Reading a nanobody interface on an Actinomycetes ABM domain

A glutamate sits on a strand of this target, an ABM domain-containing protein from Actinomycetes, offering a negative charge among largely nonpolar neighbours. Helices and a proline-containing loop complete the site, which a 122-residue nanobody approaches with its binding loops, CDR1, CDR2 and CDR3.

Target sequence: MLNVIATLTVKPECTDDFEAAVATARAAFLADEGCLRYDLQRVAKSEGDYVFIEAYDSKDALRRHGAMDEFAAMGQATKTFVTGPPVVTVMTPVGDQVDLAG

Starting nanobody: QVQLQESGGGLVQPGGSLTLSCAASGYSIWYKSFGWFRQAPGKENEGVAAIGAYNGSATYADSVKGRFTISRDNAKDTVYLRMNSLKPEDTAIYYCASTRYDDFDADLFNYWGQGTQVTVSS

A model of the two together, with the target as the first chain:
Amino acid sequence: MLNVIATLTVKPECTDDFEAAVATARAAFLADEGCLRYDLQRVAKSEGDYVFIEAYDSKDALRRHGAMDEFAAMGQATKTFVTGPPVVTVMTPVGDQVDLAG
Amino acid sequence: QVQLQESGGGLVQPGGSLTLSCAASGYSIWYKSFGWFRQAPGKENEGVAAIGAYNGSATYADSVKGRFTISRDNAKDTVYLRMNSLKPEDTAIYYCASTRYDDFDADLFNYWGQGTQVTVSS
């Protein structure tokens, strides 16, 4: 299992459009069974700071996600909404993990 | 469709210089990391240089450090490899590749160009 954090800043006037573009792409990403989580978070008390919290079941799933046409389309749709490129960090679990129920 | 196209390869004498270009089409490169890889006849694919999306940080294979410089121009959706002090052992097909991730693992690179030949010989 691989976890990903992606952080970026969106222009304040573009946040509604950015959130809509991500929501559209997210449905396609989650259709891949190996994409376990793809969740957009707004940083508390910010007007445009966002974090993606993502999880994949394998390295292959991570590679497939990066290759999706829908991922490239989301990048194209959002390029004018953001102030710069995301910082992307890939992580592996250390030790036992909490299994949270909804 | 996302496509990468390399150019700038050719024949050059030892000690010479070349600059390779990698033009991206079908997407904007602003969120992508890039790598240059090379494959000589009978050898495995070798990572040469990589450049990140966020702050443009560059990483190089030990064999090319100090001789090669990777750079990017996001306005032109193009990545470059400036190769100086070329040696016969630099002879290979050079491939540009892109990834979402900041990793030299070739398995994580999603899009690859067709390659451009660099030949270093007298």

Every structure here is a prediction, and every binding outcome is computed from those structures, not measured. Numbering runs sequentially along each chain, without an antibody numbering scheme.

The glutamate is target Glu54, initially paired with binder Arg100. Binder Trp30 and Tyr31 lie around target Gly75, while CDR3 follows the target helix from Lys59 to Ala67. Each trial mutates the nanobody and is compared with the working design, the best so far.

1. Q: What does Asn110Ser do in CDR3? A: It is expected to help greatly, and the variant becomes the working design. Like asparagine, serine hydrogen-bonds to the backbone of target Arg63 and rests against Gly66 and Ala67. A smaller polar side chain may fit more easily this close to the helix, but the unchanged contacts do not explain the gain.

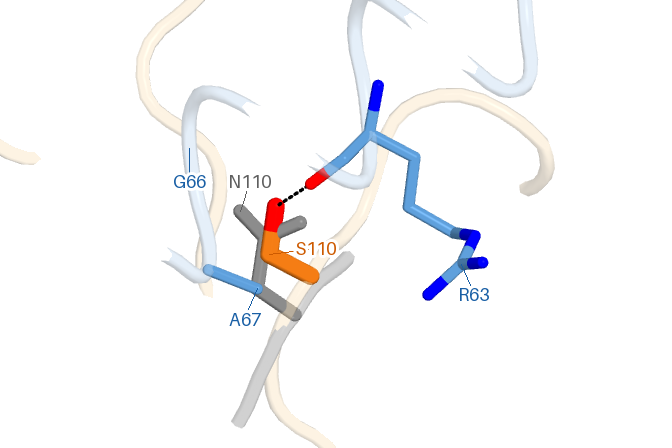
Asn110Ser beside target Arg63, Gly66 and Ala67, with the old side chain gray, the new one orange and the target's residues blue. In every panel, a dashed line is a polar contact in that particular model; the text follows the consensus of the predictions, so the two can differ.

2. Q: How does Trp30His/Lys32Trp fare in CDR1? A: The variant is far less likely to bind, by the model, and is dropped. Trp30 had hydrogen-bonded to the backbone of target Gly75 and covered Lys79, Val82 and Pro85, while Lys32 bonded to the Gly66 backbone. The variant cannot be placed reliably. Histidine may cover too little surface, or the new tryptophan may crowd the helix.

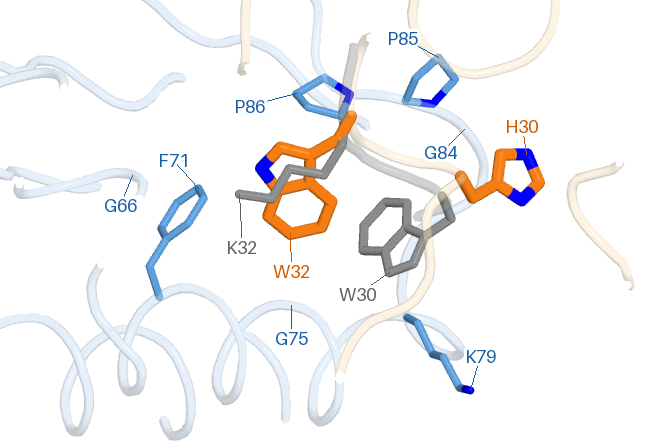
Trp30His/Lys32Trp with target Gly66, Gly75, Lys79 and Pro85.

3. Q: What follows from Tyr101Lys/Asp102Leu/Ser110Asp in CDR3? A: These mutations are expected to hurt badly and are not kept. Tyr101 had lain against target Leu62, Val88 and Val90, Asp102 grazed Val88, and Ser110 bonded to the Arg63 backbone. No trustworthy complex emerges. Placing charges against nonpolar side chains or backbone carbonyls could be costly, though no single mutation can be blamed.

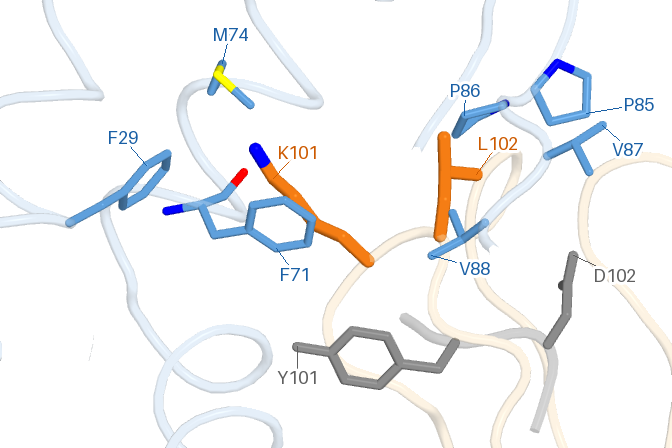
Tyr101Lys and Asp102Leu, with the variant laid onto the earlier design's pose, near target Phe71, Val87 and Val88.

4. Q: What about Lys32Met/Tyr54Val/Phe109Tyr, one mutation in each loop? A: By the model, this variant is more likely to bind, and it becomes the working design. Met32 gives up lysine's bond to target Gly66 and brushes Phe71. Binder Val54 keeps the contact with target Val87 and adds Pro85, while position 109 still only skims Arg63. Binder Tyr101 loses its bond to the target Leu62 backbone. A better nonpolar match may outweigh the lost bonds, but the credit belongs to the set.

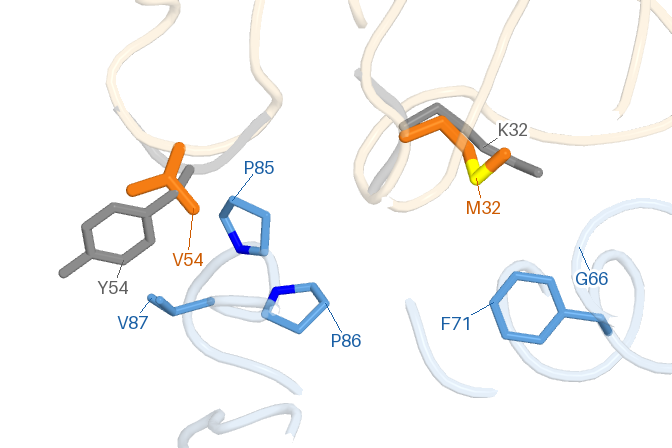
Tyr54Val and Lys32Met near target Gly66, Phe71, Pro85 and Val87.

5. Q: What happens when Tyr31Phe removes a hydroxyl from CDR1? A: Predicted binding is about the same, so the working design stays. Either ring sits against target Phe71, Gly75 and Pro86, which suggests that the hydroxyl adds little here.

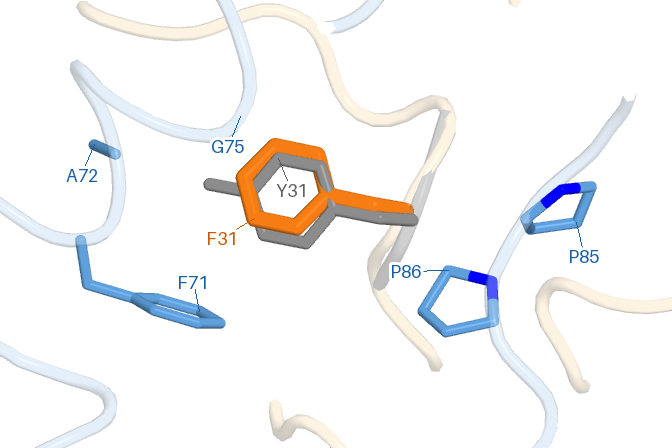
Tyr31Phe among target Phe71, Gly75 and Pro86.

6. Q: And the combination Tyr31Phe/Val54His? A: It is expected neither to help nor to hurt, and is not adopted. Phe31 keeps the same partners, while binder His54 touches target Val87 but loses valine's contact with Pro85. Binder Met32 settles against target Phe71, and binder Tyr101 leaves target Val88. These small exchanges may cancel.

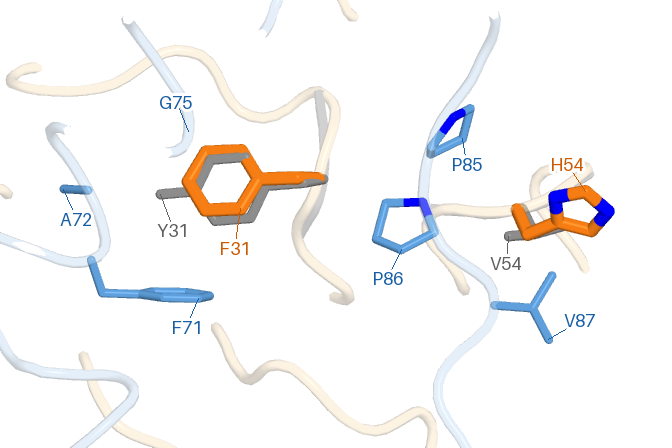
Tyr31Phe/Val54His with target Phe71, Gly75, Pro85 and Val87.

7. Q: What is the effect of Tyr109Asp in CDR3? A: This mutation alone makes binding far less likely, by the model, and is rejected. Tyr109 hardly reached target Arg63, yet with aspartate the binder has no dependable placement. Target contacts do not explain this. Since both phenylalanine and tyrosine are accommodated, a ring here may support the loop's own shape.

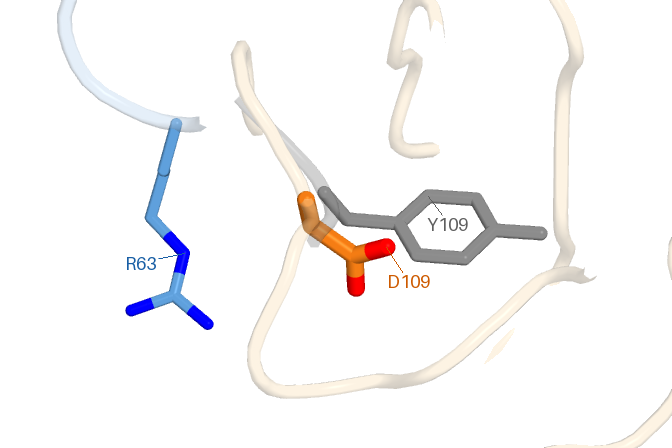
Tyr109Asp near target Arg63.

8. Q: How does Ile29Leu/Val54His compare? A: The pair is expected to help and enters the working design. Neither residue at binder position 29 makes lasting contact with the target. His54 stays against target Val87 and now hydrogen-bonds to the Pro85 backbone. Binder Tyr27 gains target Ala73 and Met32 gains Gly66, while Ser28 loses its bond to Lys79 and Tyr101 leaves Val88. Histidine brought no gain in trial 6, so Leu29 may help by adjusting CDR1, though it is never tested alone.

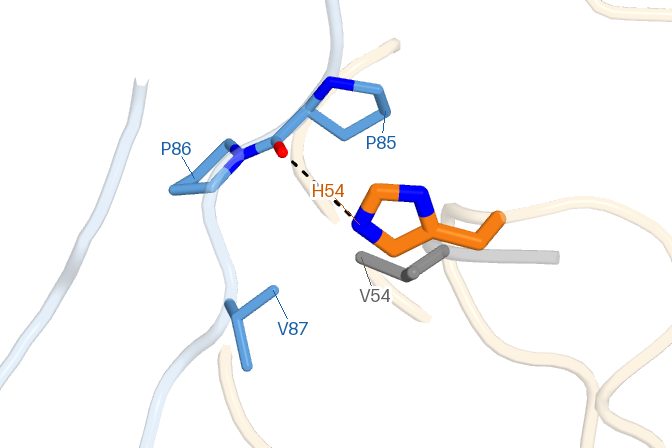
Val54His beside target Pro85, Pro86 and Val87.

9. Q: What comes of Tyr31Val/Arg100Leu? A: A large loss in binding is predicted, and the working design stands. Arg100 had formed a salt bridge with target Glu54, hydrogen-bonded to Tyr56 and lain along His65, Gly66 and Phe71. Leucine retains only Gly66 and Phe71, and cannot pair with a charge. Binder Val31, shorter than tyrosine, no longer reaches target Gly75. Both losses plausibly contribute.

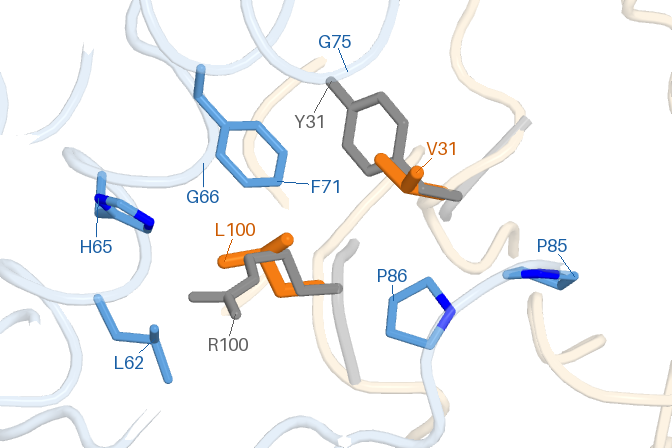
Tyr31Val/Arg100Leu with target His65, Gly66, Phe71, Gly75 and Pro86.

10. Q: Where does Trp30Ser/Tyr31Glu leave CDR1? A: The model makes this variant far less likely to bind, and it is discarded. The two rings had covered target Phe71, Gly75, Val82, Pro85 and Pro86, and without them the predicted complex is uncertain. Glycine leaves room for a broad ring to lie against a helix, a role that small serine and charged glutamate probably cannot fill.

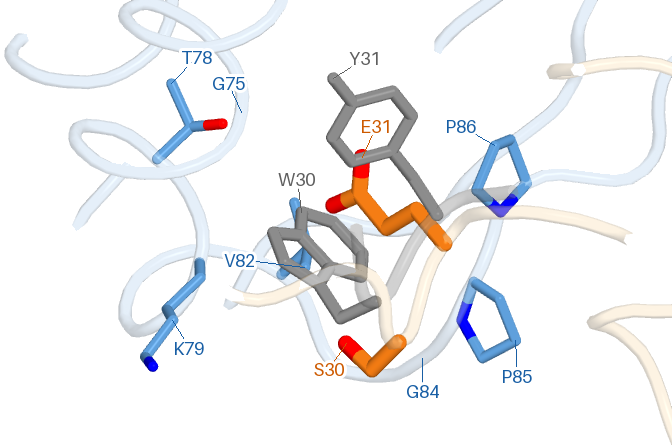
Trp30Ser/Tyr31Glu by target Gly75, Lys79, Val82, Pro85 and Pro86.

11. Q: What does Ala53Lys/Leu108Ile do across CDR2 and CDR3? A: It is expected to hurt severely and is not carried forward. Ile108 keeps leucine's contacts with target Lys59 and Leu62, while Lys53 extends from target Pro85 to Pro86. Binder Tyr31 gains a bond to target Thr78, but binder Trp30 loses its hold on Gly75 and meets Gly84. The long lysine may displace CDR1, although a cost from isoleucine cannot be excluded.

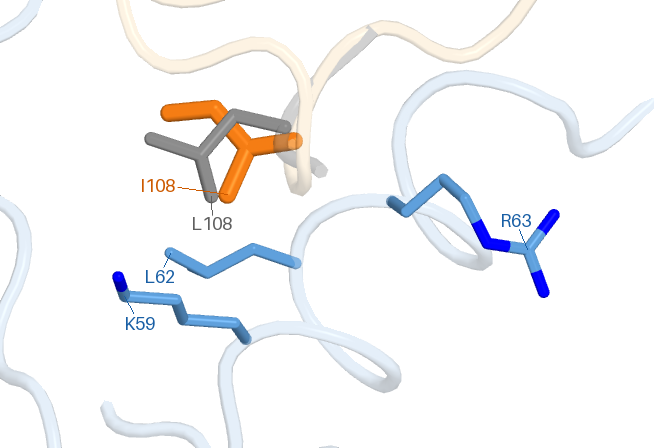
Leu108Ile against target Lys59, Leu62 and Arg63.

12. Q: How do the larger side chains of Tyr27Trp/Leu108Phe fare? A: The variant is less likely to bind, by the model, and is set aside. Trp27 keeps target Ala72 and Gln76 but loses Ala73. Phe108 adds target Leu2 to Lys59 and Leu62, and binder Arg100 gains a bond to target His65. The contacts give no clear reason for the decline, though the bulkier rings may fit less comfortably.

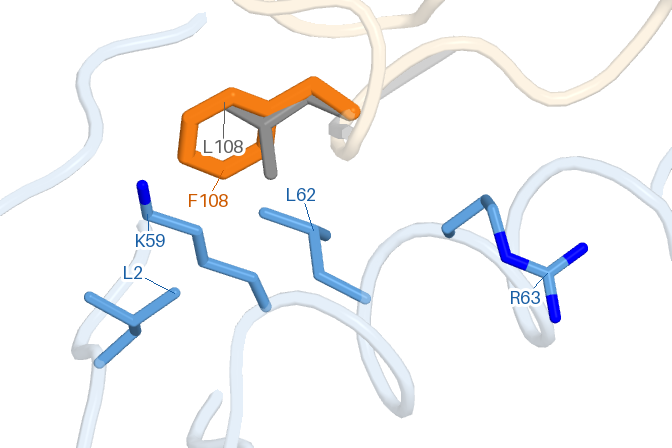
Leu108Phe with target Leu2, Lys59 and Leu62.

13. Q: What results from Tyr27Thr/Ala53Asp/Tyr101Ile? A: Together they are expected to hurt greatly, so none is kept. Thr27 loses target Ala72 and Ala73 and scarcely reaches Gln76. Asp53 puts a charge beside target Pro85, while Ile101 keeps Val90 and adds Leu62. Binder Trp30 again loses target Gly75, as in trial 11, hinting that a larger, charged residue at binder position 53 disturbs CDR1.

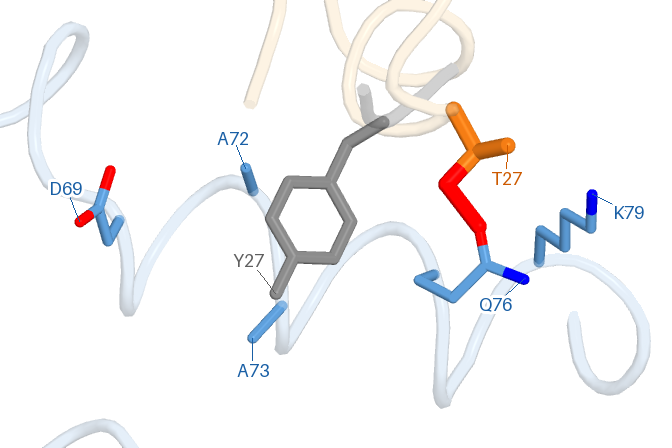
Tyr27Thr near target Ala72, Ala73 and Gln76.

14. Q: What about Ser28Ala/Tyr31Phe in CDR1? A: Binding becomes less likely, by the model, and the working design is retained. Ala28 loses serine's faint contact with target Lys79, Phe31 loses Pro86, and binder Met32 leaves target Gly66. Tyr31Phe was neutral in trial 5, which casts suspicion on Ser28Ala, but the working design has changed since then.

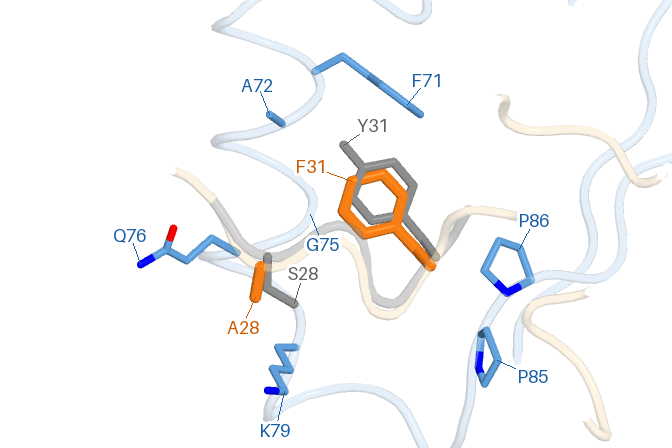
Ser28Ala/Tyr31Phe with target Phe71, Gly75, Gln76, Lys79 and Pro86.

15. Q: How does Trp30Ser/Arg100Phe turn out? A: The pair is expected to do great harm and is dropped. Ser30 holds none of tryptophan's contacts. Phe100 touches target Phe71 but gives up the bonds to Glu54 and Tyr56. The nanobody shifts, with its Tyr31 sliding from target Phe71 and Gly75 toward Gly84 and Pro85, suggesting that the replaced residues help fix its position.

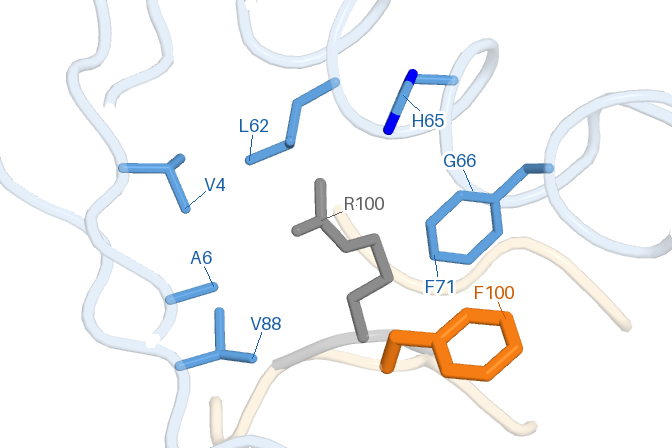
Arg100Phe among target Leu62, His65, Gly66 and Phe71.

16. Q: What happens with Arg100Ser/Tyr111Arg in CDR3? A: By the model, the variant is much less likely to bind, and it is not adopted. Arg111 preserves tyrosine's contact and backbone bond with target Ala67. Ser100 only grazes target Phe71 and Val88, leaving Glu54 and Tyr56 without their binder partner. That loss is the likelier cause, and an arginine elsewhere does not appear to compensate.

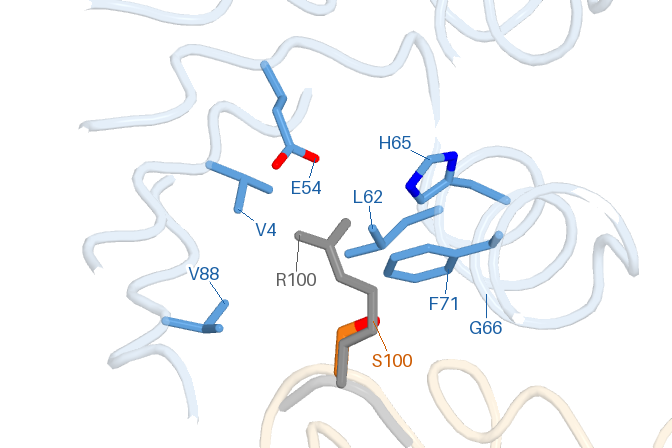
Arg100Ser with target Glu54, His65, Phe71 and Val88.

17. Q: What does Tyr111Ile do on its own? A: It is expected to hurt, so Tyr111 stays. Isoleucine still touches target Ala67 but loses the hydrogen bond to its backbone. Binder Asp107 and Ser110 gain contacts with target Arg63, while Leu108 leaves Leu62. The missing bond and this rearrangement probably account for the decline.

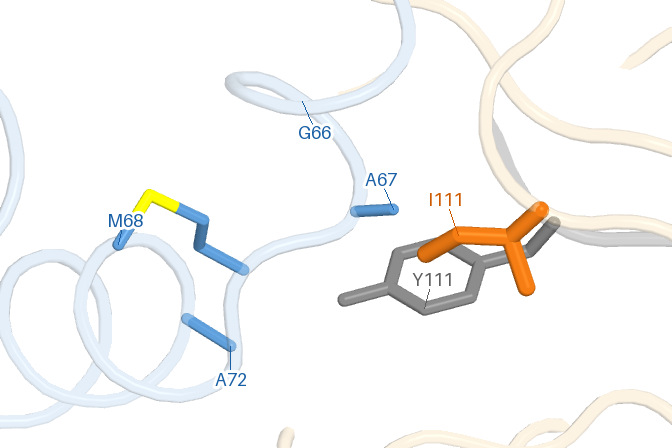
Tyr111Ile beside target Gly66, Ala67 and Met68.

The best design overall comes from trial 8 and carries Ile29Leu/Lys32Met/Tyr54His/Phe109Tyr/Asn110Ser. Its interface is predicted with confidence, and by the model it is far more likely to bind than the starting nanobody.

Final nanobody: QVQLQESGGGLVQPGGSLTLSCAASGYSLWYMSFGWFRQAPGKENEGVAAIGAHNGSATYADSVKGRFTISRDNAKDTVYLRMNSLKPEDTAIYYCASTRYDDFDADLYSYWGQGTQVTVSS

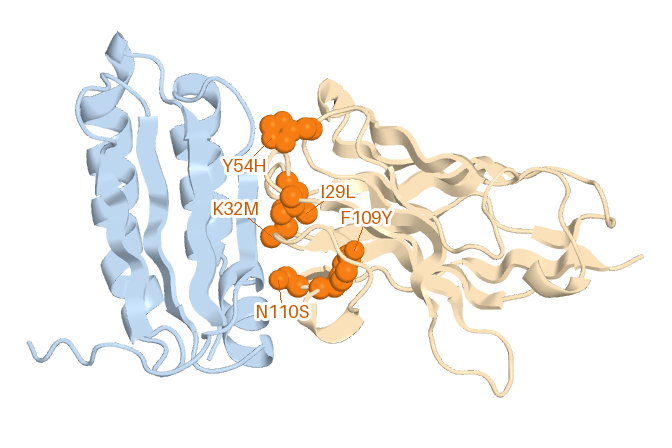
The whole final complex, with the target pale blue, the binder pale orange and side chains that differ from the start as orange spheres.

The predictions favor arginine at binder position 100, reaching target Glu54 and Tyr56, and aromatic rings around target Gly75: tryptophan at binder position 30 and tyrosine at 31, where phenylalanine can sometimes substitute. Every variant lacking Arg100 or Trp30 fares much worse, though each also carries another mutation.

Along the target helix from Lys59 to Ala67, they favor small, polar Ser110 and hydrogen-bonding Tyr111 in the binder, supported by a ring at 109. The best design also pairs binder Asp105 with target Lys59 and sets Leu108 against Leu62, Tyr101 against Val90 and Tyr27 against Ala72. Near target Pro85 it uses small Ala53 and hydrogen-bonding His54, with Leu29 and Met32 in CDR1.

The predictions argue against aspartate at binder position 109 and isoleucine at 111. Less directly, they discourage charges at 53 or 101, extra bulk at 27 or 108, and shrinking the CDR1 rings.